The binder covers a surface of chorismate mutase from Actinomycetes, an enzyme that turns chorismate into prephenate, where oily side chains lie among many arginines. Every structure and every outcome described here is computed, not measured, and whether any of these designs really binds is unknown.

Target sequence: MNATVDGDRPQAEQTSPEQAAATIDDFRGEIDHLDAEILRLIKRRAEISRQIGQARMAAGGPRIVYNREMDVLARYRELGPEGRELAMILLRLGRGRLGH
Starting binder sequence: SAVEEVKEDMEEIKEQSGKQFEEYIKKHGGTREIIEDNVDLMVSYQRDVIENDDDLSEEQKEILLKEVEEYKKRLLKKLLSQ

Predicted complex (target, then binder):
């Protein structure tokens, strides 16, 4: 009902076991697609970060890029403590084995 | 020695972290969150230097990682409450 969707009115909800199972399957399919996209983006982010670090080291820049990484942590704090942990993992993935 | 070389890297990380942190808090303030992030980032670099070193024994890595954790606790206590 696109023209008569009323706020606060009951909407039809899936209450049968078969409807609940179908809804769960649909959500799982969407999750699978989201996970594939997240993984692709994480790989791309890590590759770009490694290239930036290599370029910075080649130009004689500092080993630590502190201000940039602090901004990343601040951004991910929106997701709470788990988001901060995720950001720390993303930052480590971007460093790779750059200990030149 | 390999341990001494790693400790030199760890000290360089502390120095660079301290200089950049001073610049960061002038711009953003020294909130609890910013202090914790600063310490955790510095510690993360120190752990990487220890864990990625091929010349340290596993026992030497464990000792150095314990020292890093103890240093982290002292630094946080100092910066957040004293």
């Amino acid at each position: 009902m696109n023209a008569t969707v009323d706020g606060d009115r009951p909407q039809a909800e899936q209450t049968s076991p078969e409807q609940a199972a179908a809804t769960i399957d649909d959500f799982r399919g969407e999750i699978d697609h989201l996970d594939a996209e997240i993984l692709r983006l994480i790989k791309r982010r890590a590759e770009i970060s490694r290239q930036i670090g290599q370029a910075r080291m080649a130009a004689g820049g500092p080993r630590i890029v502190y201000n940039r990484e602090m901004d990343v942590l601040a951004r991910y704090r929106e997701l709470g403590p788990e988001g901060r942990e995720l950001a720390m993992i993303l930052l480590r993935l971007g460093r790779g084995r750059l200990g030149h | 020695s390999a341990v001494e070389e790693v400790k030199e890297d760890m000290e360089e990380i502390k120095e660079q972290s301290g200089k950049q942190f001073e610049e960061y808090i002038k711009k953003h303030g020294g909130t609890r969150e910013i202090i914790e992030d600063n310490v955790d980032l510095m510690v993360s670099y120190q752990r990487d230097v220890i864990e990625n070193d091929d010349d340290l024994s596993e026992e030497q890595k464990e000792i150095l990682l314990k020292e890093v954790e103890e240093y982290k606790k002292r630094l946080l206590k100092k910066l957040l409450s004293q």

The covered surface combines helical residues, among them Y66, E69, M70, L73, R77, R84, M88 and R92, with loop residues P62 to V65 and R95 to H100. The 82-residue binder meets it mainly with two helices. Binder positions 5 to 25 discussed below lie on helix 1, and positions 33 to 52 on helix 2. In the starting design, the first current lead, helix 1 mostly faces the target's R63 to D71. Helix 2 sets L41 among Y66, E69, M70, L73 and M88, with acids near the arginines.

The first variant carries Q20E + E36D + D37E + L41K. It is strongly disfavored by the calculation, and the current lead stays. In the lead, Q20 hydrogen-bonds to the target's backbone at I64 and Y66, D37 forms salt bridges with R77 and R84, and L41 fills an oily patch. The variant has no pose reliable enough to show what replaces these contacts. Lysine's charge is probably a poor match for L41's nonpolar neighbors, though the four mutations are not separated.

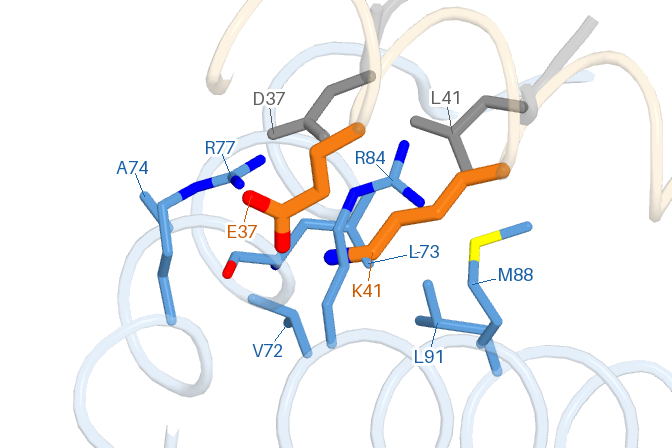
L41K and D37E, with the old side chains in gray, the new ones in orange and target residues including L73, R77, R84 and M88 in blue. In every panel, a dashed line is a polar contact in that particular model; the text counts only contacts that most of the models share.

Next come E33K + E51Q. The modelled interface deteriorates greatly, and the mutations are dropped. E33 pairs with the target's R77, and E51 with R92. No trustworthy pose emerges, but the likely problem is electrostatic: lysine would repel R77, while glutamine gives up the charge that attracts R92.

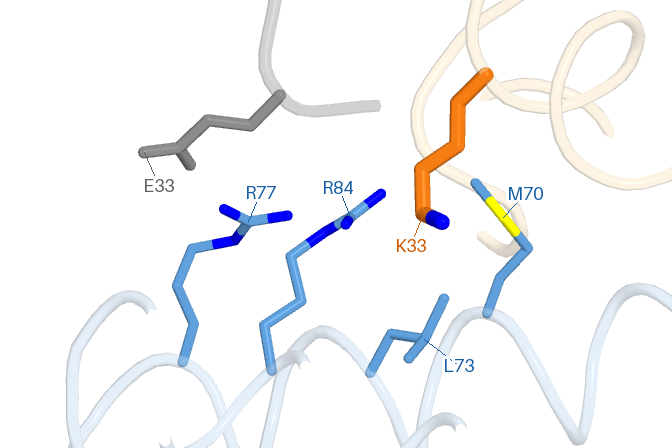
E33K beside the target's M70, L73, R77 and R84.

Another variant of the same lead combines Q20N + F21Y + N38L + D48Y. It is disfavored, though less severely. The binder shifts, and N20 and Y21 have no lasting contact with the target. L38 gives up hydrogen bonds to Y66 for packing on Y66 and M70. Y48 loses salt bridges with R92 and R95, but packs on R95 and G96 and hydrogen-bonds to the backbone of G96. The new contacts apparently do not repay the lost polar ones.

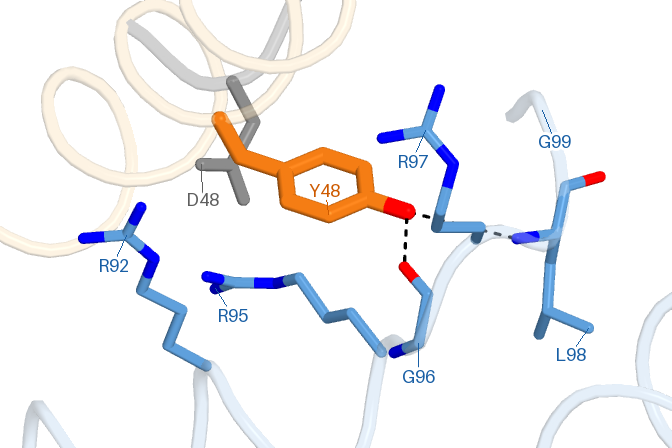
D48Y near the target's R92, R95, G96 and L98.

With Q20M + F21I + L41V + D48S, the calculation again returns a much poorer result, so the lead is unchanged. The model does not settle on a dependable pose. Valine is smaller than leucine and may fill less of the space beside Y66, M70, L73 and M88; methionine also lacks the amide with which Q20 reaches the target's backbone. Either could matter, as could the loss of charge at position 48.

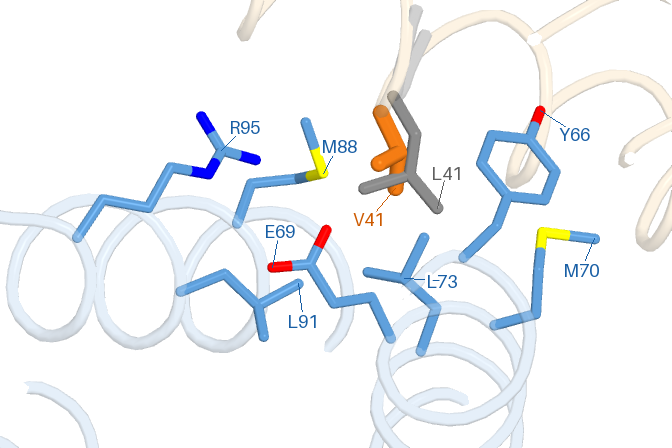
L41V among the target's Y66, E69, M70, L73 and M88.

The variant E33P + I34K + Y45D + D54P, whose last mutation lies in a loop, is strongly disfavored. Its placement is too uncertain for contacts to be read. In the lead, E33 pairs with R77, I34 packs on M70, and Y45 packs on I64, E69 and R95 while hydrogen-bonding to E69. Proline at position 33 probably disturbs helix 2, and this may outweigh any single lost contact.

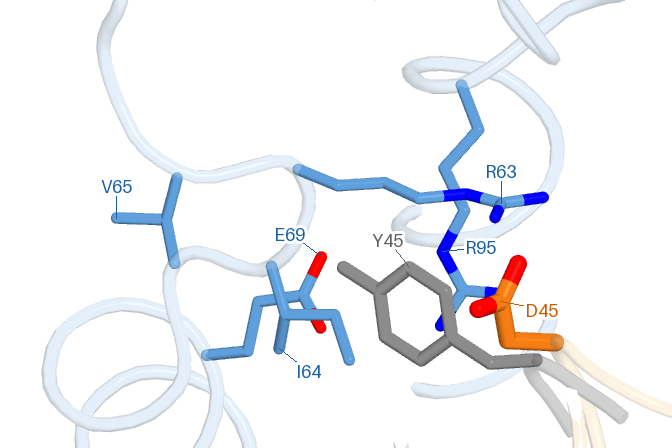
Y45D beside the target's I64, E69 and R95.

Two mutations on helix 2, E33D + Y45W, are tested together. This variant is favored by the calculation and becomes the current lead, so both are carried forward. D33 keeps the packing and salt bridge with R77. W45 keeps Y45's contacts, including the hydrogen bond to E69, and adds packing on Y66, L98 and G99. Tryptophan's larger aromatic surface is a plausible source of the gain, although E33D is not tested apart from it. Some contacts made by I13, S17 and N38 disappear.

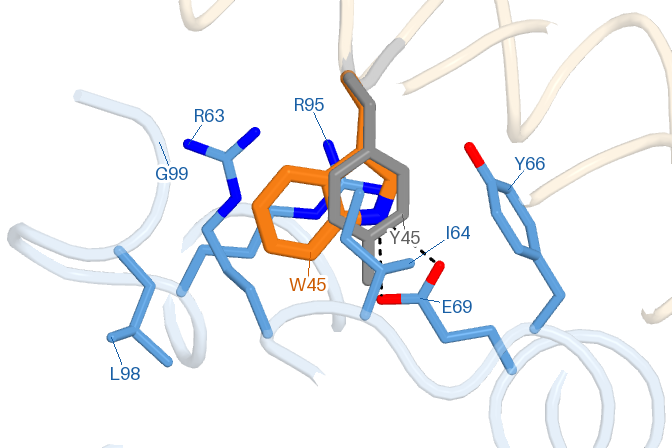
Y45W with the target's I64, Y66, E69, R95, L98 and G99.

On this new lead, M42V + W45M + D48T + L65Y are introduced. The modelled interface deteriorates, and none is kept. M45 still packs on I64, Y66 and L98 but loses E69, R95 and G99. T48 packs on L98 but forms no salt bridge with R92 or R95. Position 65, on helix 3, has no steady target contact before or after. The loss of aromatic surface and charge is the likeliest explanation.

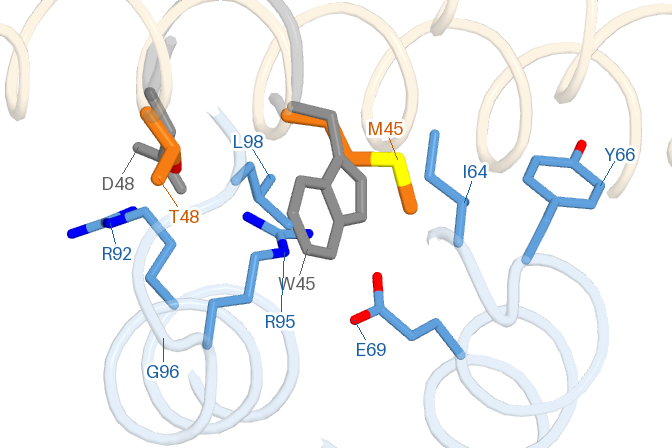
W45M and D48T around the target's I64, Y66, E69, R92, R95 and L98.

The variant I34L + E36Q + L41E + M42N fares much worse than the lead. Its pose cannot be trusted, so the new contacts stay unknown. L41 packs on Y66, E69, M70, L73 and M88; a glutamate there would bring negative charge to a largely oily patch and close to the acidic E69. That is a reasonable suspicion, not an isolated effect.

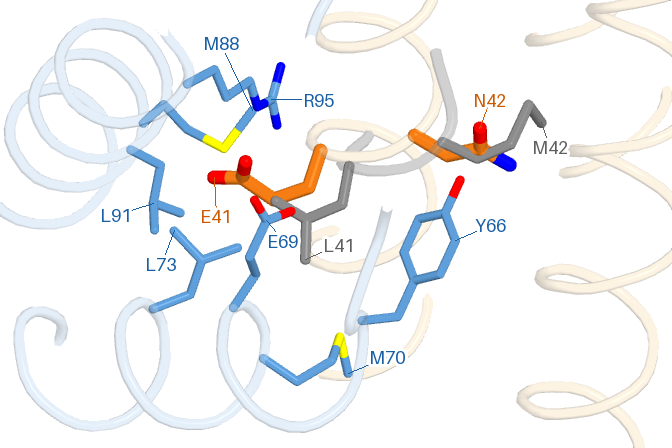
L41E and M42N near the target's Y66, E69, M70, L73 and M88.

A quieter pair follows, I25V + E36D. The calculation finds essentially no change, and the lead stays as it is. Position 25 has no steady contact with the target in either design. D36 gains a hydrogen bond from its backbone to R84, while elsewhere Q20 loses its bonds to the target's backbone and L41 its packing on Y66. Gains by I13, Y24 and N38 may balance these losses.

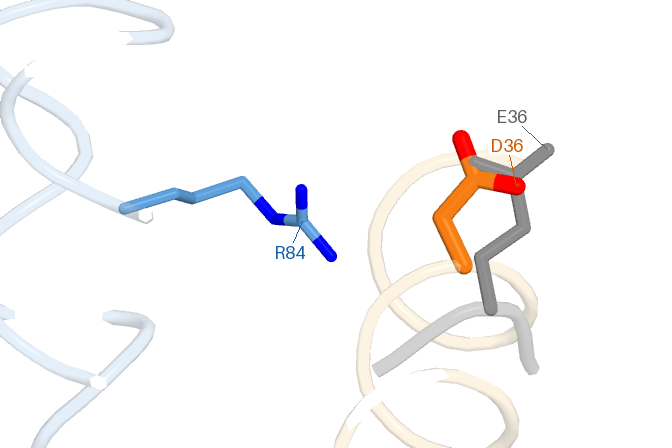
E36D beside the target's R84.

The neighboring mutations D48E + V49Q are made next. The variant is heavily disfavored. E48 keeps its salt bridge with R95 but loses the one with R92. Q49 gains a hydrogen bond to R63, yet the packing and backbone hydrogen bond that V49 makes with G99 are gone, as is W45's packing on G99. Weaker contact around G99 may contribute, but these changes do not fully explain so large a drop.

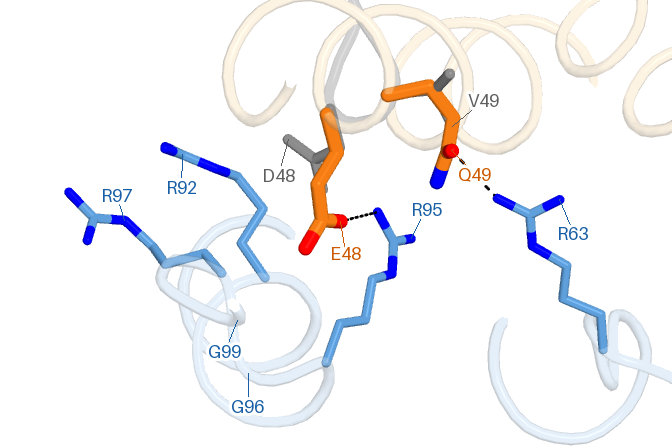
D48E and V49Q near the target's R63, R92, R95 and G99.

The next variant holds D9Y + S17A + F21Y + D48S. It is favored by the calculation, and all four mutations join the current lead. Y9 exchanges a salt bridge with R63 for a hydrogen bond to it and packing on R63 and L98. A17 still packs on Y66, and Y21 now packs on Y66 and M70. S48 has only a hydrogen bond to R95 in place of two salt bridges. Added aromatic packing probably compensates for the lost charge, but no single mutation can be credited.

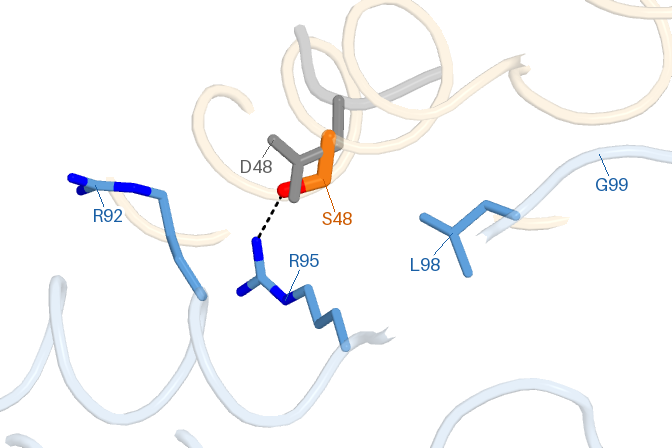
D48S near the target's R92, R95, L98 and G99.

From this lead, E5I + Q20F + Y24F + E51M are tried. The modelled interface deteriorates sharply. I5 loses E5's contacts with H100, and M51 has no lasting contact. F20 packs on M70 but cannot make Q20's hydrogen bonds to the backbone of I64, Y66 and N67. F24 loses its packing on N67 and M70 as well as the hydrogen bond to D71. The binder shifts, perhaps because these nonpolar side chains leave polar partners unmet.

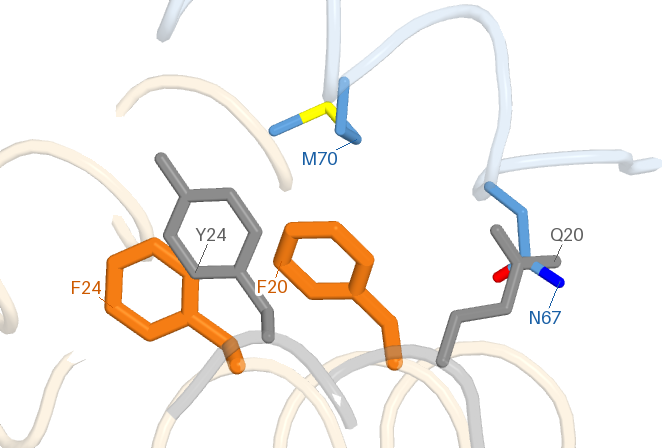
Q20F and Y24F near the target's N67 and M70, with the old binder laid onto the new pose.

The combination Y9D + A17S + D33E + W45Y returns four positions to their starting residues. It is strongly disfavored, and the lead keeps Y9, A17, D33 and W45. No pose is reliable enough to compare contacts. D33E preserves the negative charge facing R77, whereas Y9D removes an aromatic ring beside R63 and L98 and W45Y leaves a smaller one. Reduced aromatic surface is a possible cause, no more.

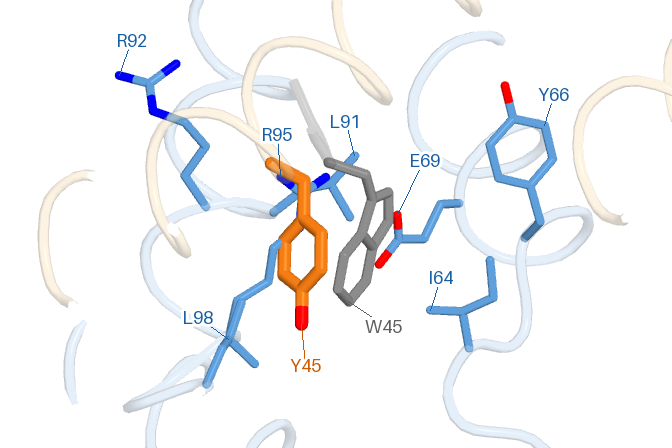
W45Y beside the target's I64, Y66, E69, R95 and L98.

Here W45Y appears again, this time as D37I + W45Y. The variant is disfavored by the calculation. Y45 retains W45's packing on I64, Y66, E69 and R95 and its hydrogen bond to E69, and also reaches L98. I37 packs on M70, L73 and A74 but loses D37's salt bridges with R77 and R84. The missing negative charge therefore looks more costly than the smaller ring, though the mutations are tested together.

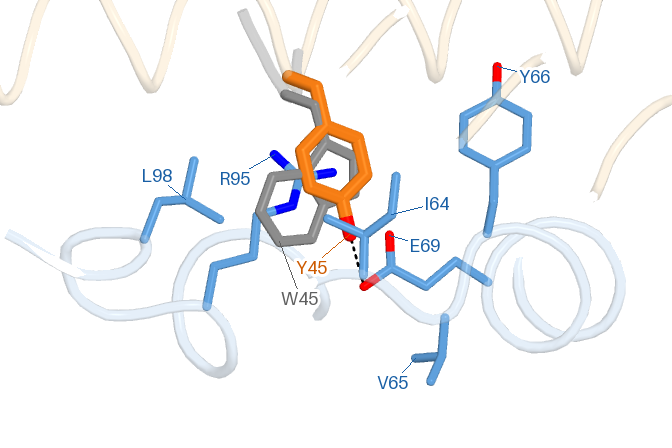
W45Y with the target's I64, Y66, E69, R95 and L98.

The next pair is I13L + L41A. Its predicted result is far below that of the lead. L13 still packs on I64 but no longer on R63. A41 touches Y66 alone, losing E69 and M70, and Q16 gives up its contacts with P62, R63 and I64. Alanine's small side chain probably leaves the oily patch underfilled.

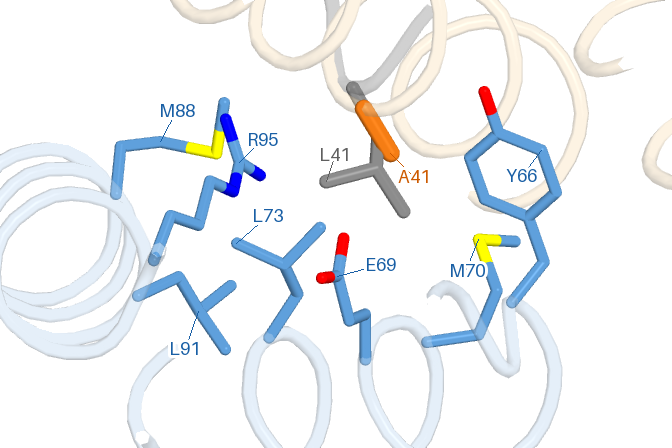
L41A among the target's Y66, E69, M70, L73 and M88.

Four aromatic or nearby positions change in Y9V + A17S + Y24H + W45Y. The calculation strongly disfavors the variant. V9 packs on R63 but loses the hydrogen bond to it and the contact with L98. S17 has only marginal contact. H24 hydrogen-bonds to N67 instead of D71, and Y45 no longer packs on Y66. The shared loss of aromatic surface at positions 9 and 45 may explain part of the fall.

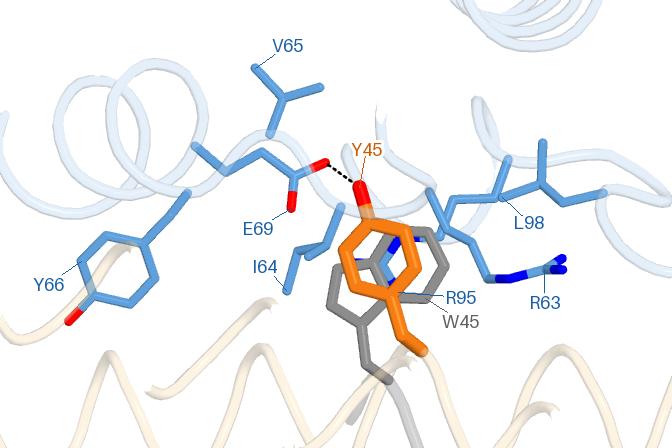
W45Y near the target's I64, Y66, E69, R95 and L98.

The variant E12G + D37N + S44D + N52D is also strongly disfavored. G12 has no side chain to form E12's salt bridge with R63. N37 keeps its packing on M70 and L73 but has only a hydrogen bond to R84 in place of two salt bridges. D44 gains salt bridges with R92 and R95, and D52 gains contacts with R97 and L98. These added acids evidently do not offset the other changes, perhaps because glycine also weakens helix 1.

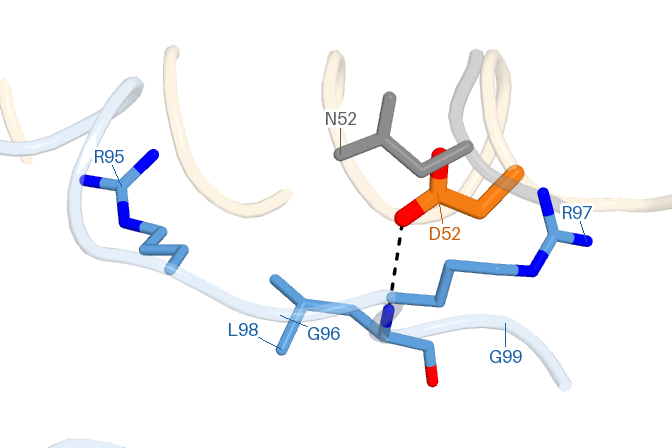
N52D beside the target's R95, R97, L98 and G99.

The pair I13Y + M42E reaches both helices. The modelled interface deteriorates greatly, and the lead stands. Y13 packs on I64 but loses R63. E42 loses the packing and backbone hydrogen bond that M42 makes with Y66. E12, Q16 and A17 lose contacts too, while I34 and L41 gain packing on M70 and M88. Swapping an oily side chain for a charged one beside Y66 is a likely part of the problem.

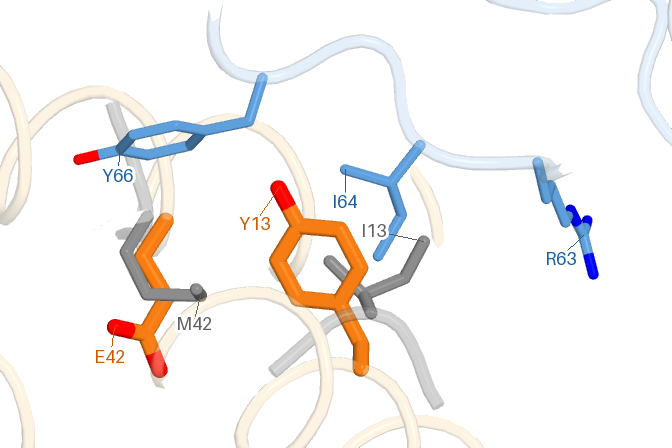
I13Y and M42E near the target's R63, I64 and Y66.

The best design overall is therefore the lead carrying D9Y + S17A + F21Y + E33D + Y45W + D48S, which the calculation ranks far above the start.

Final binder sequence: SAVEEVKEYMEEIKEQAGKQYEEYIKKHGGTRDIIEDNVDLMVSWQRSVIENDDDLSEEQKEILLKEVEEYKKRLLKKLLSQ

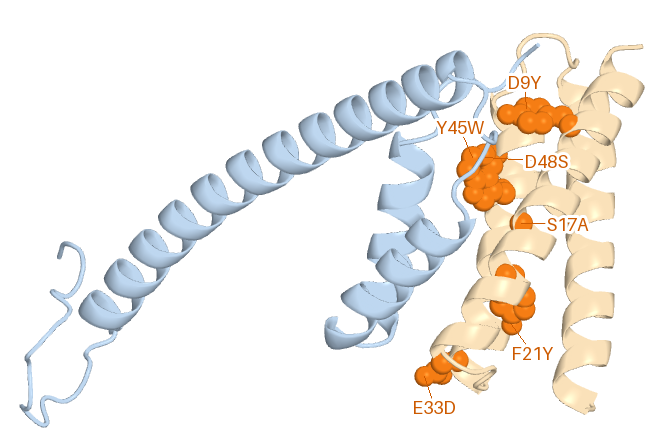
The whole final complex, with the target in pale blue, the binder in pale orange and the side chains that differ from the start as orange spheres.

For this target, the predictions favor a binder with an oily center, an aromatic edge and well-placed acids. Position 41 wants leucine: lysine, glutamate, valine and alanine all occur in strongly disfavored variants, though always with other mutations. Position 45 wants a large aromatic side chain that also hydrogen-bonds to the target's E69. Tryptophan is in the best design; tyrosine can keep most of its contacts, so its own cost is unclear.

Acids at positions 33 and 37 suit R77 and R84, and E12 suits R63. Aspartate is the safest choice at 37, since glutamate, isoleucine and asparagine all come with losses. More acid is not automatically better: serine replaces D48 in the best design, yet it also appears in a disfavored combination. On helix 1, Q20 and Y24 supply polar contacts that nonpolar replacements lose, Y9 adds aromatic contact with R63 and L98, and I13 packs on I64. Position 42 seems to prefer methionine beside Y66.

The things to avoid are charge in the oily center, positive charge facing R77, proline within helix 2, and the trade of several polar contacts for grease. Because most mutations are tested in groups, these remain computed preferences rather than proven rules.